Q: Which surface of the target does this binder cover? The target is the copper chaperone PCu(A)C from Sphingomonadales, and the starting design is a 64-residue minibinder.

Target: MAFGLAGCGEQPTEAEAKPVGPAGISAGNGRVMLSAVSGNPAAAYFDVTNAGDHDWMIRAASVQGAKGATMHVTQDGAMQETLQVMVKGGETVKFEPGGLHLMVDGLPDTAKAGTKTDVTLTFVGGDKVTFPAEIRAAGDER

Starting binder: GYFFALYRYENGLPQYMLLPDGVQNKKYKTKEEALKVAEKAVKKLKKEDPKKFKDVEVEIVEAQ

Co-folded model of the target and the binder:
């Protein structure tokens, strides 16, 4: 029998819709670890999840206000720059201590522990995702 | 320095290619050098499977 309100939840219908990056990609758990040595690069960590079926390749990263950010991997205690990082469909790729990370150079003086910044990842083909990261003091391993 | 990515569109989405010889994970001194290596790689792919790789794109990226 035909009446009963089909309760669709309230849908966002306004400018709150933000540009969506590559289909299926989301990123979060961002944190930027400041160096104990003034002027040295910071390290950024985060998670990238691909809930879709299509593989995506990260080819660049930036941090708001920084002069630059480069992707690196630590293996067997040796750090090497890596230029492209794949996120396969169904995979979560973690940038975390002892593995992948960003080296972040030239953060502005306003990038103090306890404040936030944005990390942007650029994928092959030009698509981008931006997510927040908390700035933390050297050695703050929360 | 400069590096390159290789991709082709499939169903409107970029499908990237990672070659086993590591040329895409090296930095080259000039954009022209990176492009020359990329074009050689594309030519090799097209020789191996011309239908699959007819529309391979190159993206040259300046490394930080």
């Amino acid at each position: 029998m035909a009446f009963g309100l089909a309760g669709c939840g309230e849908q966002p219908t306004e400018a709150e819709a933000k540009p969506v990056g590559p289909a299926g990609i989301s990123a979060g758990n961002g944190r930027v670890m400041l160096s104990a040595v003034s002027g040295n690069p910071a390290a950024a960590y985060f998670d990238v999840t691909n809930a879709g079926d299509h593989d995506w390749m990260i080819r660049a990263a930036s941090v708001q206000g920084a002069k630059g950010a480069t992707m690196h991997v630590t293996q067997d205690g040796a750090m090497q720059e890596t230029l492209q990082v794949m996120v396969k469909g169904g995979e979560t790729v973690k940038f975390e201590p002892g593995g992948l990370h960003l080296m972040v150079d030239g953060l502005p003086d306003t990038a103090k522990a306890g404040t936030k910044t944005d990390v942007t990842l650029t994928f092959v083909g030009g698509d981008k995702v931006t997510f927040p990261a908390e700035i933390r003091a050297a050695g703050d391993e929360r | 320095g400069y590096f390159f990515a290789l991709y082709r569109y499939e169903n409107g989405l970029p499908q990237y290619m990672l070659l086993p010889d590591g040329v895409q994970n090296k930095k080259y001194k000039t954009k022209e050098e990176a492009l020359k290596v990329a074009e050689k790689a594309v030519k090799k792919l097209k020789k191996e499977d011309p239908k699959k790789f007819k529309d391979v794109e190159v993206e040259i990226v300046e490394a930080q």

A: It covers a patch of strands and loops spanning target H54 to R59, E81 to Q84, and V124 and G125. Binder strand 1 lies against target L83, Q84 and V124, strand 2 against H54 to M57, and strand 3 against R59, while a binder loop reaches target E81. The structures and binding effects here may be plausible, but all are computed rather than measured. Each step tests a mutation on the incumbent, the best design so far.

Q: How does F4I compare with the starting design in affinity for the target?

A: It is predicted to fall short. Binder F4, in strand 1, makes a backbone hydrogen bond to target Q84, and with isoleucine there is no reliable placement of the binder. Isoleucine has the same backbone groups, so the ring may matter for holding the strand in shape.

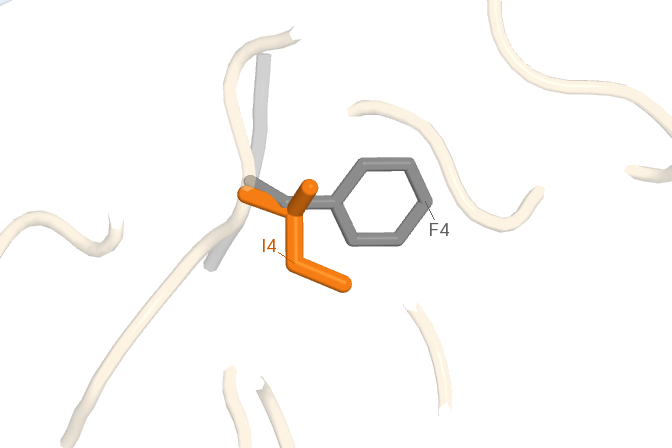
Binder F4I, with the old side chain gray and the new one orange; target residues, blue in these close-ups, are too distant to appear here. Each close-up shows one of several predicted models, with close polar atoms joined by dashes; some don't hold up in repeat predictions, and the text doesn't count them.

Q: Should V42I be avoided?

A: Not necessarily; it is predicted to be neutral. Binder position 42 is in helix 1, where neither valine nor the slightly larger isoleucine keeps contact with the target. The starting design remains the incumbent.

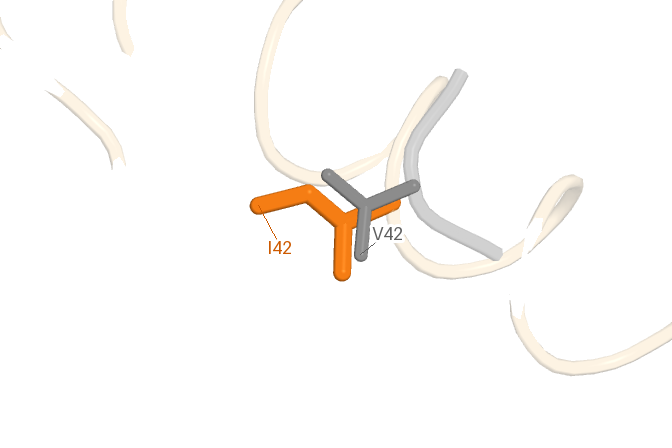
Binder V42I, with no target residue near enough to draw.

Q: What's the binding verdict on F4Q?

A: Unfavorable: much weaker predicted binding. The arrangement that bonds binder F4 to target Q84 gives way to an uncertain one. Polar glutamine fares worse than isoleucine, which suggests that hydrophobic bulk matters here. F4 stays.

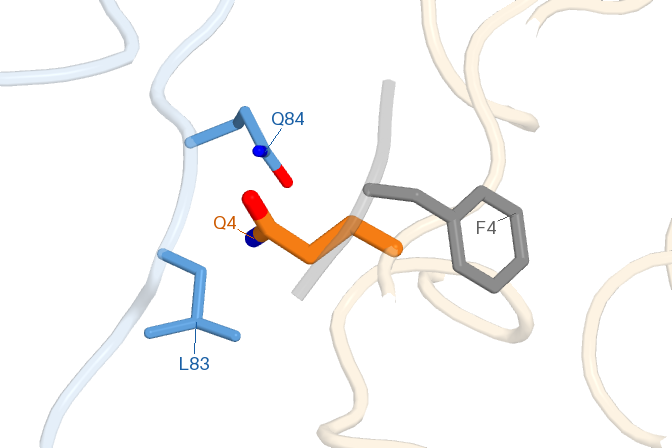
Binder F4Q beside target L83 and Q84.

Q: How does L13K measure up to the incumbent?

A: It matches it closely in predicted affinity. Binder L13, in strand 2, rests against target H54 and W56. Lysine keeps only H54, while binder Y16 gains a hydrogen bond to the backbone of target V124. The loss and gain may offset each other, and the mutation is not kept.

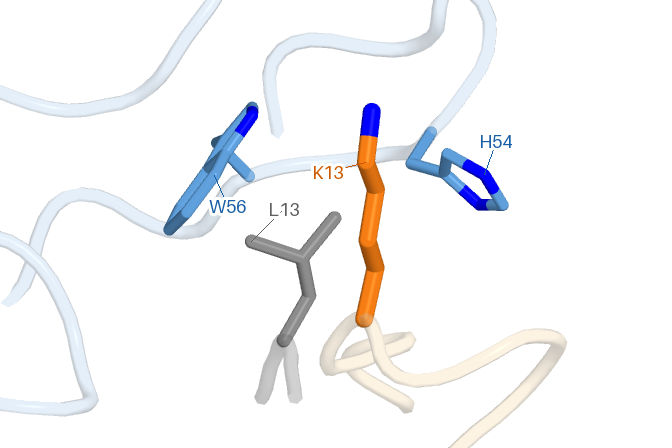
Binder L13K with target H54 and W56.

Q: Is Q64M one to avoid?

A: Not necessarily; modelled binding is about the same. Binder Q64, at the chain's end, only grazes target G68, A69 and T70. Methionine settles against G68 and T70, but this peripheral contact apparently adds little, so glutamine stays.

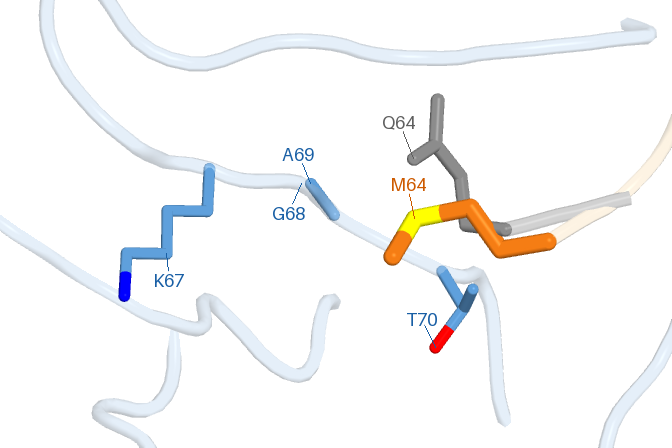
Binder Q64M near target K67, G68, A69 and T70.

Q: What's the verdict on A5P?

A: Unfavorable: binding is expected to be far weaker. Binder A5, in strand 1, sits against target V124, and the proline variant finds no convincing fit. Proline lacks an amide hydrogen and restricts the backbone, so it probably distorts the strand.

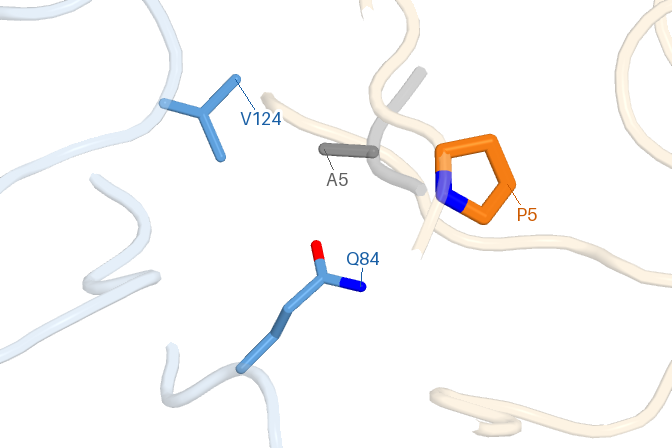
Binder A5P laid onto the earlier design's pose, with target Q84 and V124.

Q: How does Q24E compare with the incumbent?

A: It outperforms it in predicted affinity and becomes the new incumbent. Binder Q24, in a loop, has a backbone hydrogen bond to target Q84, whereas glutamate has no lasting contact. Elsewhere, binder P14 and E59 come against target G125, and E59 gains a hydrogen bond to the backbone of target G126.

In exchange, binder F4 and N25 lose their hydrogen bonds to target Q84 and L83 respectively, and binder Y16 leaves target W56. The benefit may come from a shift toward the target's glycines.

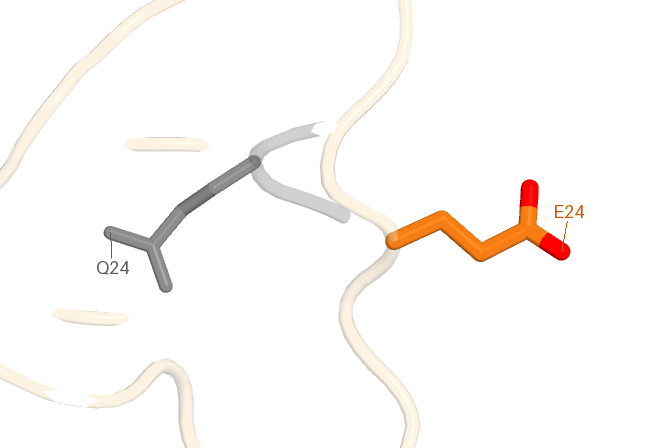
Binder Q24E, with the old binder laid onto the new pose and no target residue in drawing range.

Q: Should V23G be avoided?

A: Not necessarily; on this incumbent it is computed to be neutral. Neither residue at this binder loop position holds on to the target. Binder F3 gains contact with target R59, and binder F4 and Y16 recover their links to target Q84 and W56. However, binder P14 and E59 stop packing against target G125, and E59 also against target V124. The apparent trade is even, and valine stays.

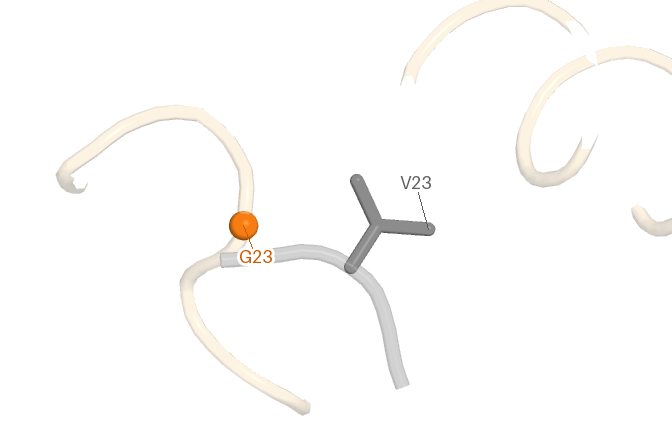
Binder V23G, with no target residue close enough to show.

Q: What's the binding verdict on E57K?

A: Favorable: stronger predicted binding, so it joins Q24E in the incumbent. Binder position 57, in strand 3, has no persistent target contact before or after, so contacts do not explain the gain. Reversing the charge might help through longer-range electrostatics or the binder's own fold.

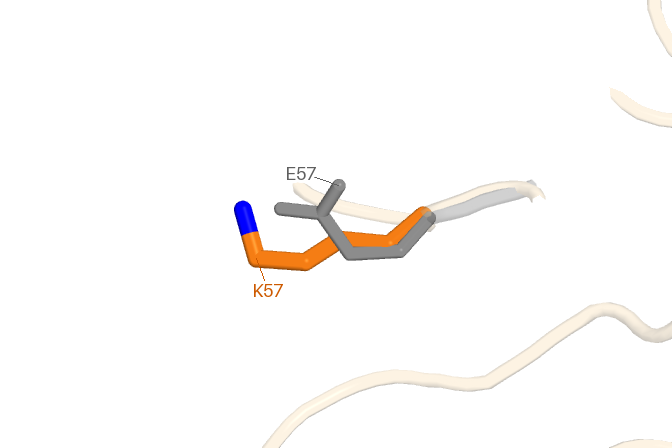
Binder E57K, with no target residue in drawing range.

Q: How does P14T stand against the incumbent?

A: It falls far short in predicted affinity. Binder P14, in strand 2, makes a backbone hydrogen bond to target H54 and nestles against W56 and G125. Threonine keeps the bond but trades that packing for target V124, and binder L13 also loses target W56. The proline ring seems to supply both the fit and a backbone shape that positions its neighbor.

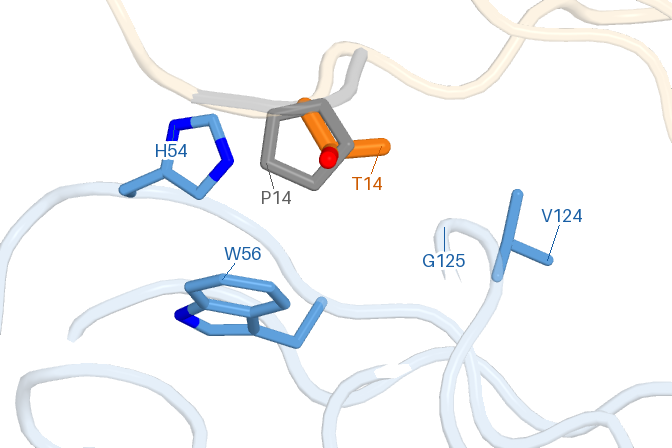
Binder P14T among target H54, W56, V124 and G125.

Q: Should L18F be avoided?

A: No, it boosts predicted binding and is carried forward. Binder L18, in a loop, touches target M57 in the starting design, but by now has no stable target contact, and neither does phenylalanine. The larger ring might firm up the binder itself, though the contacts offer no explanation.

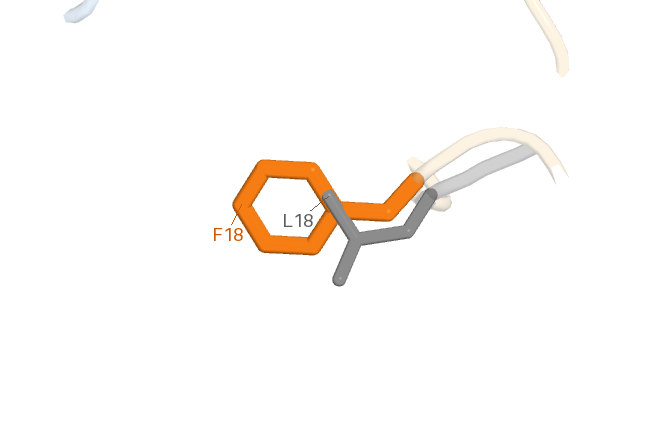
Binder L18F, with no target residue near enough to appear.

Q: What's the verdict on V23G in this incumbent?

A: Unfavorable: weaker predicted binding. Binder position 23 still does not engage the target. Binder F3 gains target R59, and binder Y16 gains packing with target D55 and a hydrogen bond to its backbone. Binder P14 and E59 again lose their packing around target V124 and G125. With E57K and L18F present, a once neutral mutation is costly, so its effect appears to depend on the surrounding sequence.

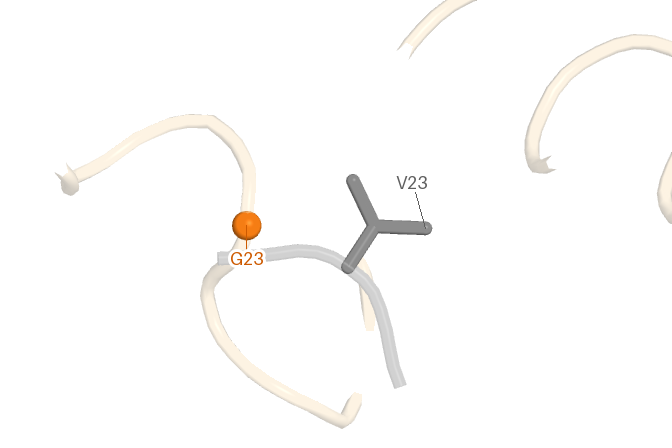
V23G in the updated binder, with no target residue close enough to draw.

Q: How does E59Q compare with the incumbent?

A: It is predicted to fall far short. Binder E59, in strand 3, forms a salt bridge with target R59, lies against R59, V124 and G125, and hydrogen bonds to the target backbone at G125 and G126. With glutamine, the binder cannot be placed reliably. The two side chains are similar in size, so the negative charge and paired acceptor oxygens are probably what count.

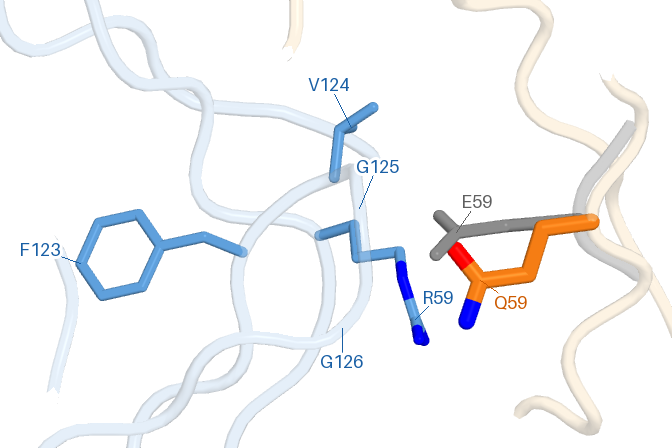
Binder E59Q laid onto the earlier design's pose, with target R59, F123, V124, G125 and G126.

Q: Is K27I one to avoid?

A: Yes, modelled binding drops. Binder K27, in a loop, forms a salt bridge with target E81 and leans on target L83. Isoleucine preserves the L83 contact but cannot pair with a charge, which points to the lost salt bridge as the cause.

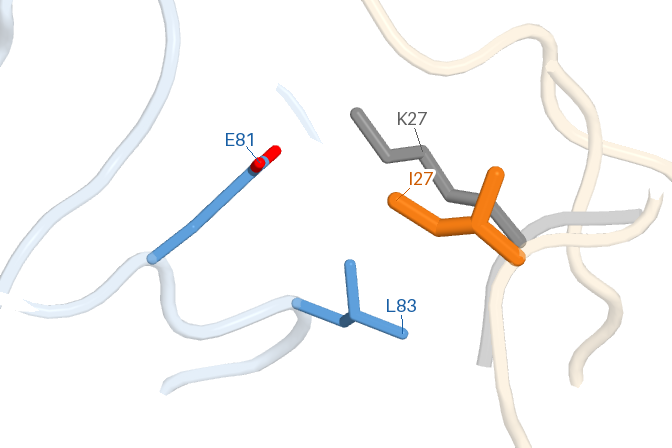
Binder K27I with target E81 and L83.

Q: What's the verdict on F4Q in the current incumbent?

A: Unfavorable again: far weaker predicted binding. Binder F4 now only brushes target Q84, yet glutamine still leaves the complex without a dependable arrangement. That strengthens the inference that the ring supports the binder's own structure.

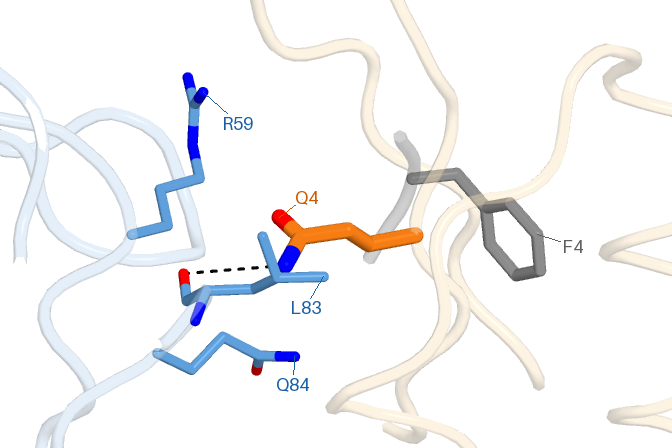
Binder F4Q near target R59, L83 and Q84.

Q: How does Q64W measure up?

A: It closely matches the incumbent in computed affinity. Binder Q64 here hydrogen bonds to the backbone of target K67 and touches G68. Tryptophan gives up that bond and spreads over target K67, G68, T70 and D105, while binder F3 gains target R59. As with methionine, extra packing at the chain's end brings no clear benefit, and it is not kept.

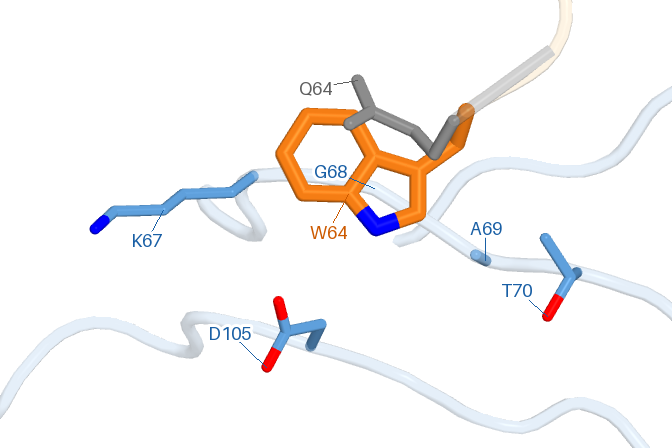
Binder Q64W with target K67, G68, A69, T70 and D105.

Q: Should L19V be avoided?

A: No, it is predicted to strengthen binding, and it enters the incumbent. Neither leucine nor valine at this binder loop position stays in touch with the target, so the contacts leave the gain unexplained. A smaller, beta-branched side chain may favor a useful loop shape.

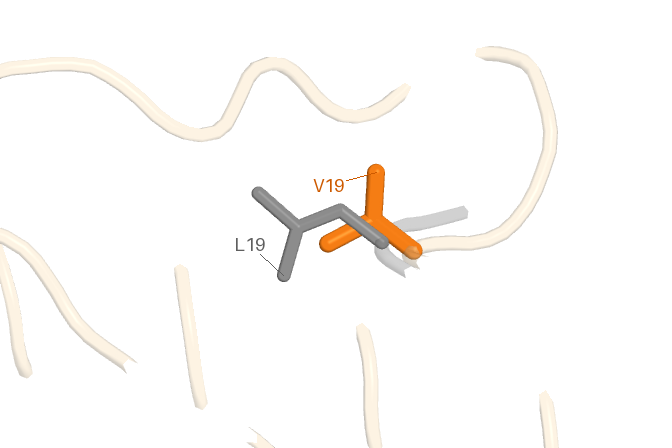
Binder L19V, with no target residue near enough to show.

Q: What's the binding verdict on Y7N?

A: Unfavorable: much weaker binding is expected. Binder Y7, in strand 1, covers target V124 and G125, and the asparagine variant has no well-defined binding position. A short polar side chain probably cannot replace the broad ring on that surface, so tyrosine stays.

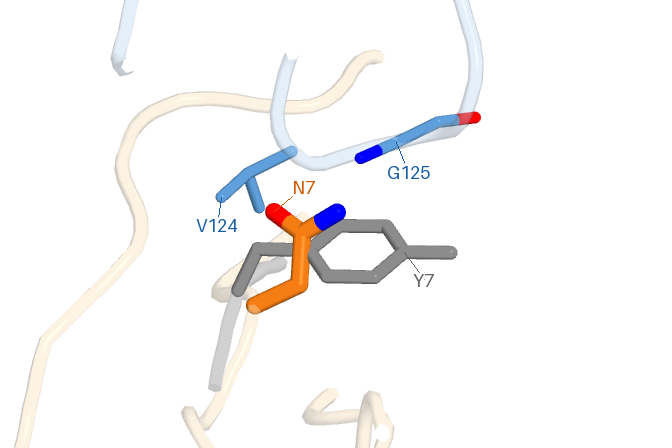
Binder Y7N laid onto the earlier design's pose, with target V124 and G125.

Q: Which design is best overall?

A: The one carrying Q24E, E57K, L18F and L19V. It is predicted to bind far better than the start, with a confidently modelled interface, although none of its new side chains keeps contact with the target.

Final binder: GYFFALYRYENGLPQYMFVPDGVENKKYKTKEEALKVAEKAVKKLKKEDPKKFKDVKVEIVEAQ

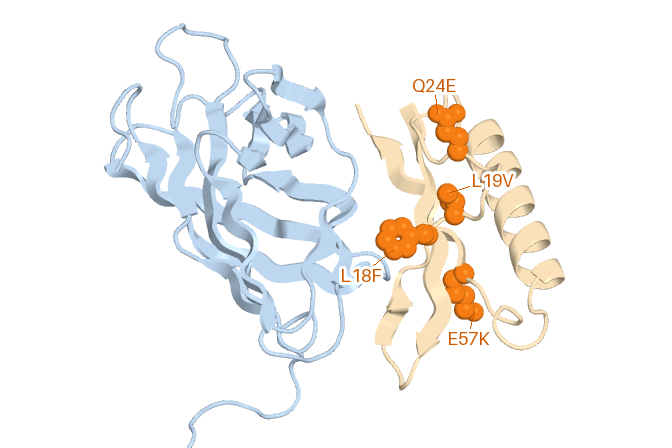
The whole final complex, with the target pale blue, the binder pale orange and the side chains that differ from the start as orange spheres.

Q: What does this target want from a binder?

A: The predictions favor close coverage of target V124 and G125, with complementary charges nearby. That means glutamate at binder 59 for target R59 and the glycine backbones, an aromatic ring at binder 7, proline at binder 14 against target W56 and G125, and lysine at binder 27 for target E81. Binder A5 also meets target V124, though only proline is tested in its place.

Binder F3 against target L83 and Q84, binder Q15 against target H54, binder Y16 against target M57, Q84 and V124, and binder V61 against target R59 round out the interface, but their preferences are untested. Binder 13 tolerates lysine, and hydrophobic bulk at binder 64 adds little.

Behind the interface, the predictions favor keeping binder F4 and V23 alongside F18, V19, E24 and K57. They argue against removing the charges at binder 27 or 59, putting polar amides in place of the rings at 4 or 7, introducing proline at 5, or exchanging proline 14 for threonine.